Substitutions in a nanobody designed against glutaredoxin

The target, glutaredoxin from Actinomycetota: MRDGSVMEIVLLSQDHCKWCDDAKAILERITPAYPASFVVVDLDSAAGRELAARGGVLFPPGLFIDGDLFSYGRLSQRKLARELDQQLSNRDQR

The starting nanobody, numbered sequentially rather than by an antibody scheme: QVQLVESGGGLVQTGDSLRLSCAASGRTSSINQMGWFRQAPGKERELVAAIDVADGDTYYADFAKGRFTISRDNAKNMLYLRMSSLKPEDTAVYYCAAARVRRRSSRIRGELYWGQGTQVTVSS

A model of the two together, with the target as the first chain:
């Protein structure tokens, strides 16, 4: 049996970051429509710095879907929704 | 495939203003964010300001708010940083940077481009 097929989203975020606040709002708004969850990781934490370095994130926020870098800098709701739709479609093709 | 060249650095005094420029060339149409970073001796490189290429929305580090302005001239492929009320702690090498995410590359490192840097020195 497949593990739940929940997409795991990680948002690398900083304090006092407009684009980070916008990204949180987008994630809160659209993830309920998908088998997806998200967590926010502080970019200034040890874990956040390591993830940013590994993923090549320069401009906050950084957004990862199932461990793969999706975007850094300003998040587009339309582009994120398209990506989540595509990943669901790929899972349905066995 | 993107080249970035900074200019406009120099030696200035506390309270002065200075404008940095970054000329972008190569495959610039796919860049979605640009920004300025700085690195002082013995410190880690830090983001100063960033701009979304499509709509011009901006982000500033706390130390830059109210003193620095990032802007872009898309016709000339130029990125600018106007710095005012300069302080000795602004002394650093300033780097232009650009980013894009490749179309579903199998490798997740991003496409990050850096300039060579331009020195800004602010004397007391």
């Amino acid at each position: 049996m497949r593990d739940g097929s929940v997409m795991e989203i990680v948002l690398l975020s900083q304090d006092h970051c407009k684009w980070c606040d916008d990204a949180k709002a987008i994630l809160e708004r659209i993830t309920p429509a998908y088998p997806a969850s998200f967590v926010v990781v502080d970019l200034d934490s040890a874990a956040g710095r390591e993830l940013a370095a590994r993923g090549g994130v320069l401009f906050p926020p950084g957004l990862f879907i199932d461990g793969d870098l999706f975007s850094y800098g300003r998040l587009s709701q339309r582009k994120l929704a398209r990506e989540l739709d595509q990943q669901l479609s790929n899972r349905d093709q066995r | 495939q993107v080249q970035l060249v900074e200019s406009g650095g120099g030696l200035v005094q506390t309270g002065d203003s200075l404008r940095l420029s970054c000329a972008a060339s190569g495959r610039t149409s796919s860049i979605n964010q640009m920004g300025w970073f700085r690195q002082a001796p013995g410190k880690e490189r830090e983001l100063v300001a960033a701009i979304d290429v499509a709509d011009g929305d901006t982000y500033y580090a706390d130390f830059a708010k109210g003193r620095f302005t990032i802007s872009r001239d898309n016709a000339k492929n130029m990125l600018y940083l106007r710095m005012s009320s300069l302080k000795p702690e602004d002394t650093a090498v300033y780097y232009c940077a650009a980013a894009r995410v490749r179309r579903r590359s199998s490798r997740i490192r991003g496409e990050l481009y850096w300039g060579q840097g331009t020195q800004v020195t602010v004397s007391s």

All structures and outcomes here come from a prediction model and may not reflect real binding.

1. Q: How is predicted binding affected by changing the nanobody's Val101 to Ile, Ser106 to Arg and Leu112 to Ile? A: Positively. In CDR3, the larger Ile101 reaches target Leu69 and Tyr72, and Arg106 forms a salt bridge with target Glu83, where neither predecessor made steady contact. Ile112 still rests on target Gly56 and Leu58. Either new interaction could explain the gain. This candidate becomes the current lead, the basis and benchmark for what follows.

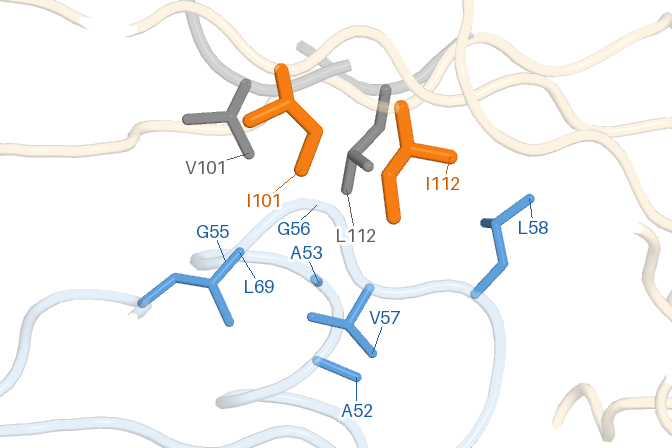
Leu112 to Ile and Val101 to Ile near target Gly56, Leu58 and Leu69, with old side chains gray, new ones orange and target residues blue. Here and below, any dashes link polar atoms that lie close in one sampled model; some don't hold up in repeat predictions, and the text doesn't count them.

2. Q: Is this binder improved by Arg102 to Phe, Arg106 to Ser and Ile108 to Leu? A: It appears not; predicted binding worsens. Leu108 gains contact with target Leu69 and Phe70, but uncharged Ser106 gives up the salt bridge to target Glu83, which may cost more. Position 102 has no steady partner either way.

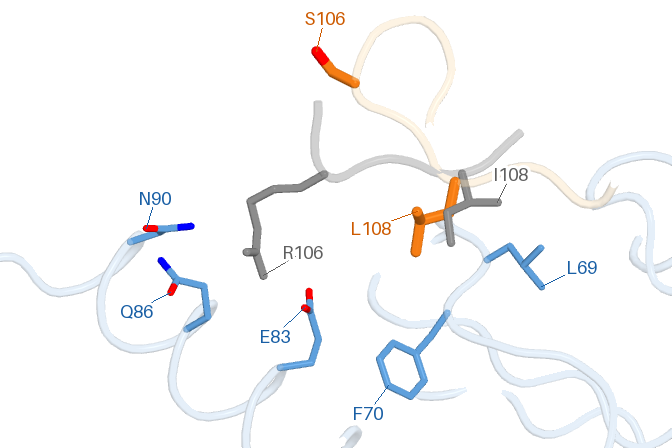
Ile108 to Leu and Arg106 to Ser near target Leu69, Phe70 and Glu83.

3. Q: Up, down or flat: predicted binding after Asn32 to Gln, Asp52 to Asn and Tyr59 to Phe? A: Down. Lacking a hydroxyl, Phe59 loses tyrosine's hydrogen bond to target Gln14, while the longer Gln32 leaves target Tyr72. Both losses may matter. Asn52 only grazes the target.

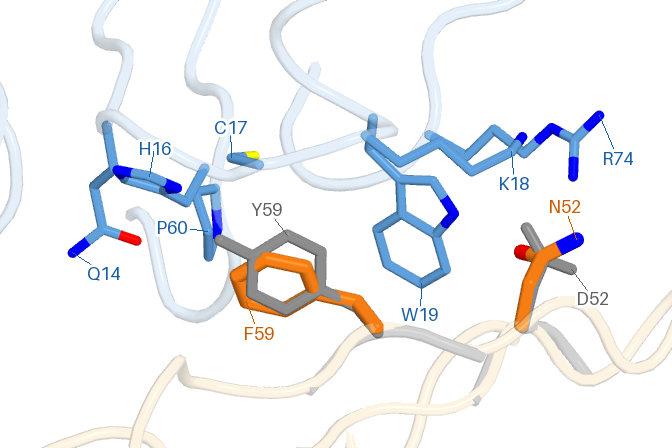
Tyr59 to Phe and Asp52 to Asn near target Gln14, Cys17, Trp19 and Pro60.

4. Q: Could Asp52 to Trp boost affinity for the target? A: No, it is predicted to reduce binding sharply. Aspartate only brushes the target, whereas the large indole lies against target Trp19, Phe59, Tyr72 and Gly73. However, binder Gln33 and Lys65 lose hydrogen bonds to the target backbone, suggesting that the ring disturbs this lead's fit.

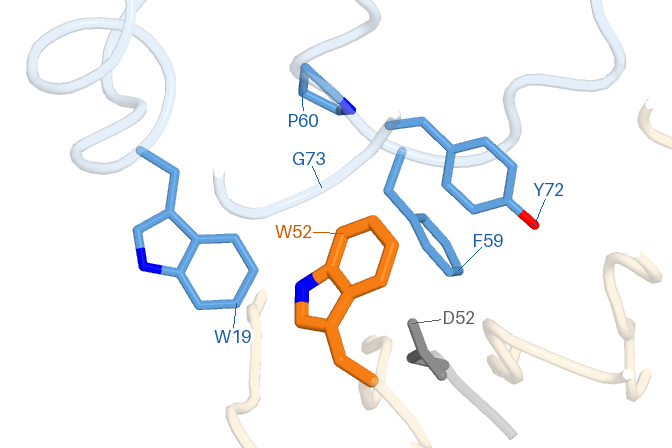
Asp52 to Trp among target Trp19, Phe59, Tyr72 and Gly73.

5. Q: How is predicted binding affected by Asp55 to Thr? A: Positively, giving a new lead. Neither residue touches the target steadily, so removing this CDR2 charge probably acts indirectly. Binder Gln33 gains a hydrogen bond to the backbone of target Phe59, and binder Asp52 settles against that same residue.

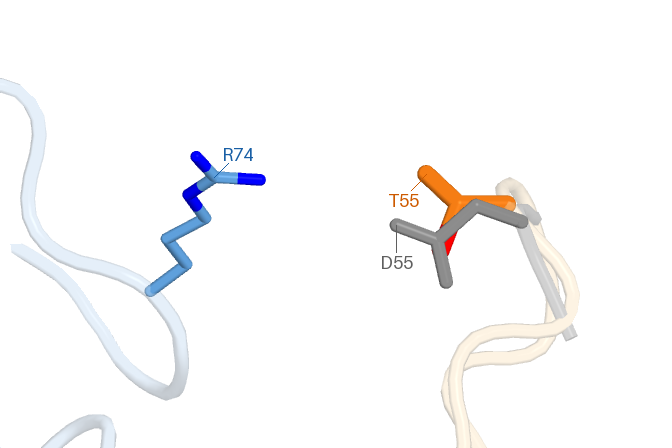
Asp55 to Thr near target Arg74.

6. Q: Is this binder improved by Asn32 to Arg? A: It appears not; predicted binding worsens greatly. Arg32 still touches target Tyr72, but its backbone no longer hydrogen-bonds to it. Neighboring binder Gln33 loses its bonds to the backbone of target Gly56 and Phe59. The long side chain may unseat this part of CDR1.

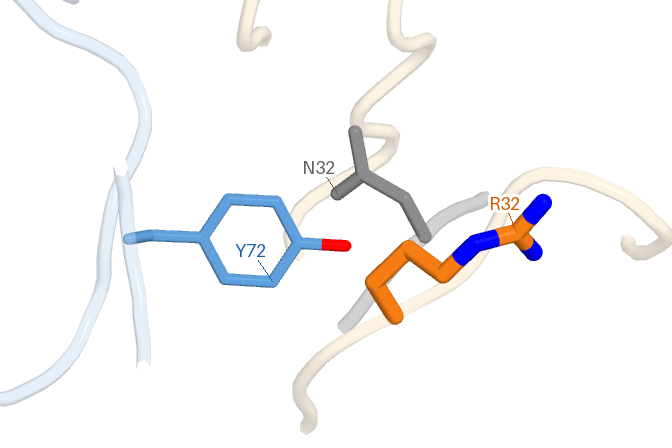
Asn32 to Arg beside target Tyr72.

7. Q: Up, down or flat: predicted binding after Asn32 to Thr and Asp52 to Trp? A: Far down. Trp52 covers target Phe59, Tyr72 and Gly73, but both positions lose their hydrogen bonds to that tyrosine. Binder Gln33 also loses its bond to target Gly56. Here the added packing seems poor compensation for the polar contacts.

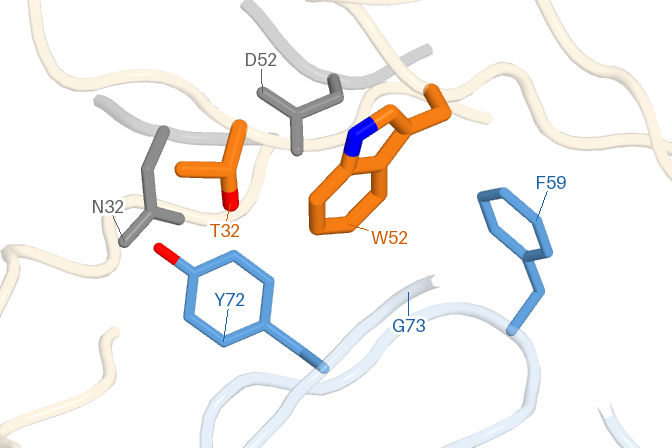
Asp52 to Trp and Asn32 to Thr near target Phe59, Tyr72 and Gly73.

8. Q: Could Asp57 to Met and Ala99 to Leu boost affinity? A: No, predicted binding falls steeply, and the model cannot place the binder reliably. In the current lead, Asp57 touches target Trp19 and Phe59, and Ala99 sits against target Gly56 and Leu58. Leucine may be too large there, though methionine could equally be responsible.

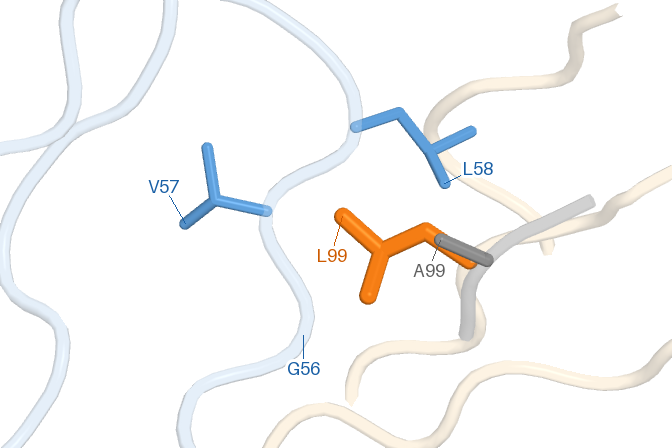
Ala99 to Leu near target Gly56, Val57 and Leu58.

9. Q: How is predicted binding affected by Thr55 to Ser and Ile108 to His? A: Positively, and this candidate takes the lead. His108 keeps isoleucine's contact with target Leu69 and adds a hydrogen bond to its backbone, which a hydrocarbon side chain cannot make. That is a plausible source of the gain, since position 55 still has no steady partner.

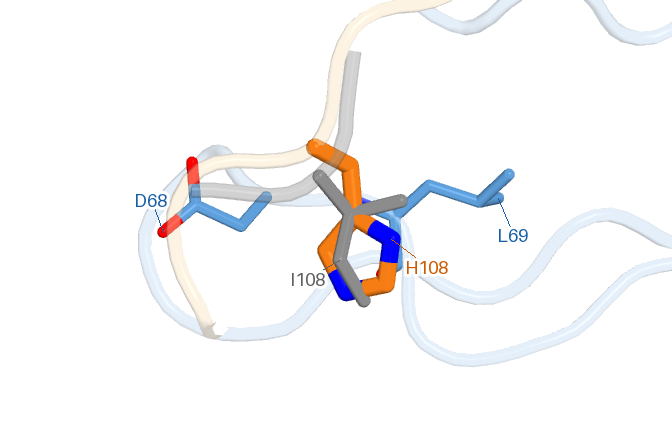
Ile108 to His beside target Asp68 and Leu69.

10. Q: Is this binder improved by Met34 to Phe, Arg103 to Ser, Arg106 to Ser and Gly110 to Gln? A: It appears not; predicted binding is much worse, with no dependable placement. The serines remove side chains that bond to the backbone of target Phe70 and pair with target Glu83. Gln110 may also crowd target residues 53 to 56, which glycine skims. The individual effects cannot be separated.

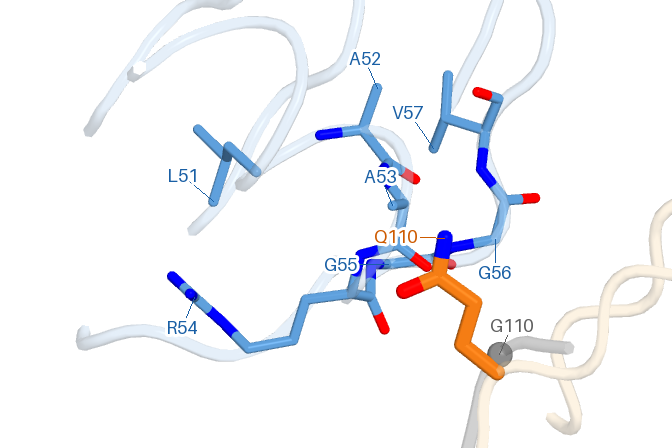
Gly110 to Gln, overlaid on the current lead's pose, near target Arg54, Gly55 and Gly56.

11. Q: Up, down or flat: predicted binding after Asn32 to Asp, Ile101 to Phe and Arg103 to Gln? A: Steeply down. The binder shifts position. Phe101 keeps only target Tyr72, losing isoleucine's contacts with target Gly56 and Leu69, perhaps because a rigid ring fits less well. Asp32 and Gln103 lose their predecessors' hydrogen bonds to target Tyr72 and Phe70, respectively.

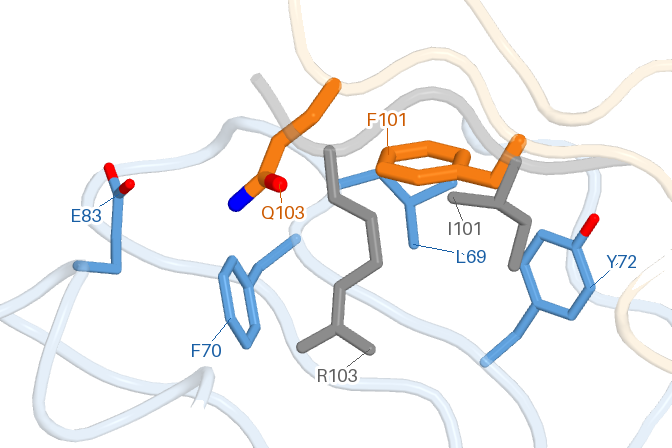
Ile101 to Phe and Arg103 to Gln near target Leu69, Phe70, Tyr72 and Glu83.

12. Q: Could Ile51 to Tyr, Asp52 to Trp, Arg109 to Lys and Glu111 to Thr boost affinity? A: Yes, the model expects stronger binding, making this the lead. Trp52 trades a hydrogen bond to target Tyr72 for broad contact with target Trp19, Phe59, Tyr72 and Gly73. Lys109 bonds to the backbone of target Arg54, where arginine had no steady contact. Positions 51 and 111 remain peripheral. Tryptophan fared badly earlier, so its value apparently depends on the surrounding substitutions.

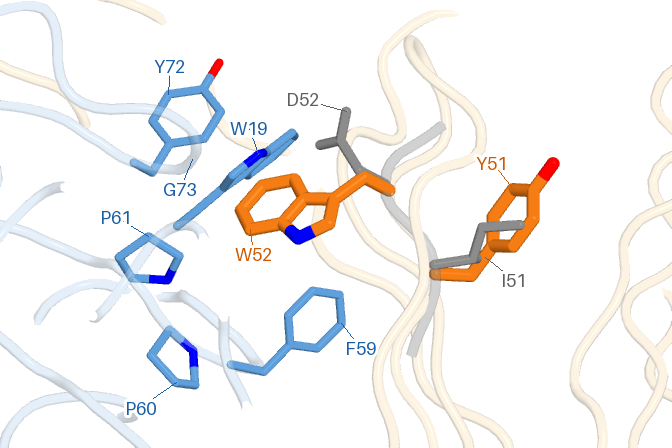
Asp52 to Trp and Ile51 to Tyr near target Trp19, Phe59, Tyr72 and Gly73.

13. Q: How is predicted binding affected by Ser30 to Ile, Asn32 to Thr and Ser105 to Gly? A: Positively, so the lead changes again. Thr32 stays against target Tyr72 without asparagine's hydrogen bond, and positions 30 and 105 have no steady partners. Binder Tyr59 regains its bond to target Gln14, lost in the previous candidate, but the direct contacts do not explain the gain.

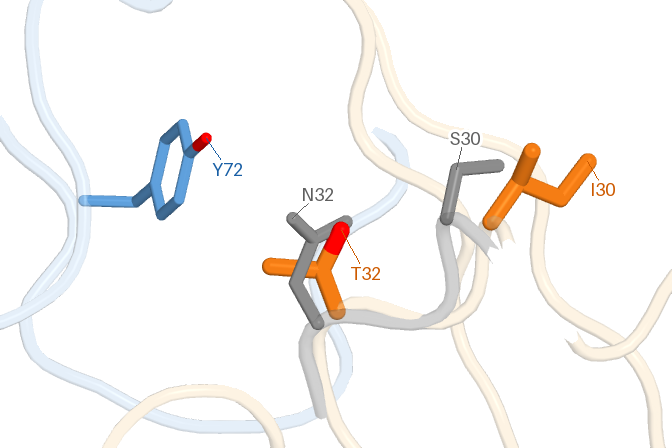
Asn32 to Thr and Ser30 to Ile near target Tyr72.

14. Q: Is this binder improved by Ala50 to Pro, Ala97 to Pro, Ile101 to Thr and Thr111 to Ile? A: It appears not; predicted binding drops heavily. The prolines keep the alanines' contacts with target Phe59 and Leu58, but may strain the binder's strands. The smaller, polar Thr101 loses target Val57, while position 111 still only grazes target Gly56.

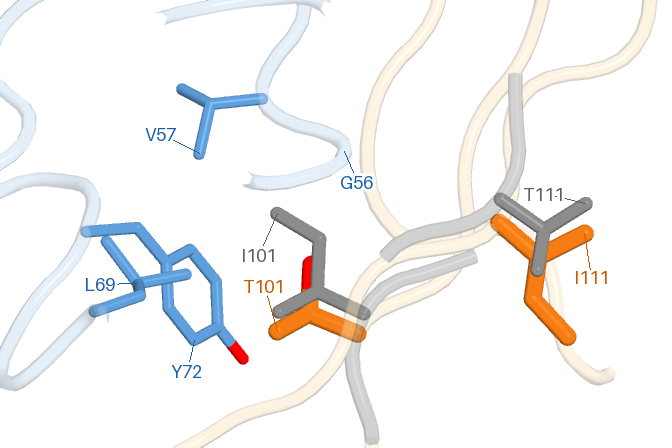
Ile101 to Thr and Thr111 to Ile near target Gly56, Val57 and Tyr72.

15. Q: Up, down or flat: predicted binding after Asp57 to Glu, Tyr59 to Pro and Ile101 to Lys? A: Far down, and no reliable arrangement emerges. Proline removes the tyrosine that touches target Cys17 and Phe59 and bonds to target Gln14 and Pro60. Lysine brings a charge to the largely nonpolar site by target Val57 and Tyr72, and glutamate lengthens the side chain facing target Trp19. Any could contribute.

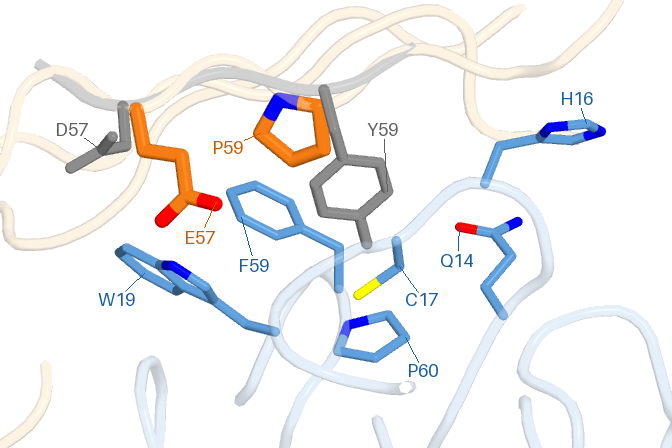
Tyr59 to Pro and Asp57 to Glu, overlaid on the current lead's pose, near target Gln14, Trp19 and Pro60.

16. Q: Could Tyr51 to Ile and Ile101 to Val boost affinity? A: No, a large loss is predicted. One carbon shorter, Val101 keeps target Tyr72 but misses target Val57. Ile51 loses a faint contact with target Phe59, and nearby binder Asp57 and Tyr59 also lose interactions, so Tyr51 may help position CDR2.

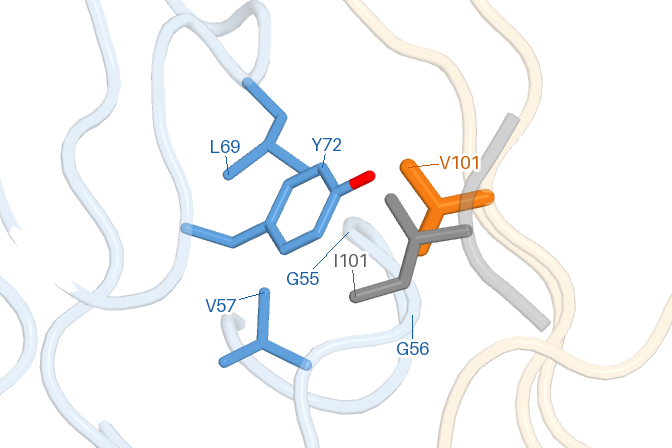
Ile101 to Val near target Val57, Leu69 and Tyr72.

17. Q: How is predicted binding affected by Ile112 to Leu? A: It isn't, really. Both isomers lie against target Gly56, Val57 and Leu58, suggesting that either branching pattern fits. The current lead stays.

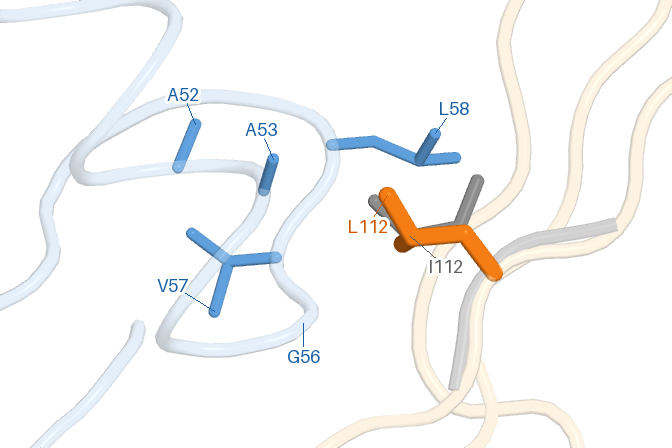
Ile112 to Leu beside target Gly56, Val57 and Leu58.

Candidate 13 is the best overall and is predicted to bind far better than the start: QVQLVESGGGLVQTGDSLRLSCAASGRTSIITQMGWFRQAPGKERELVAAYWVASGDTYYADFAKGRFTISRDNAKNMLYLRMSSLKPEDTAVYYCAAARIRRRGRRHKGTIYWGQGTQVTVSS

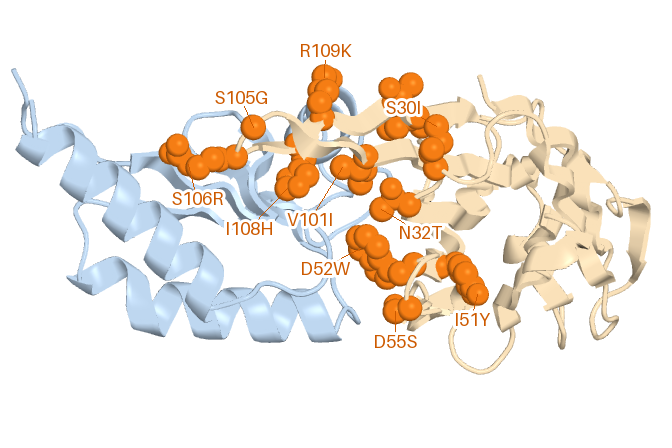
The final complex, with the target pale blue, the binder pale orange and side chains that differ from the start as orange spheres.

The predictions favor a binder that covers the target's loop from Gly56 to Pro60 with mostly nonpolar side chains. These include compact alanines at 50, 97 and 99, Phe37, Leu47, and isoleucine or leucine at 112. Binder Ile101 spans target Val57 and Tyr72, and every candidate replacing it fares worse, though none changes it alone. Binder Trp52 suits the aromatic patch of target Trp19, Phe59 and Tyr72, but only in some sequence contexts.

Around this core, the predictions favor polar anchors on the binder. Gln33, His108 and Lys109 bond to the target backbone, Tyr59 reaches target Gln14, and Arg106 pairs with target Glu83. Short asparagine or threonine suits binder position 32, and a small neutral residue suits 55. The model disfavors arginine at 32 and, less certainly because they come in combinations, prolines at the interface, added bulk at 99 or 110, and losing Tyr59 or the arginines at 103 and 106.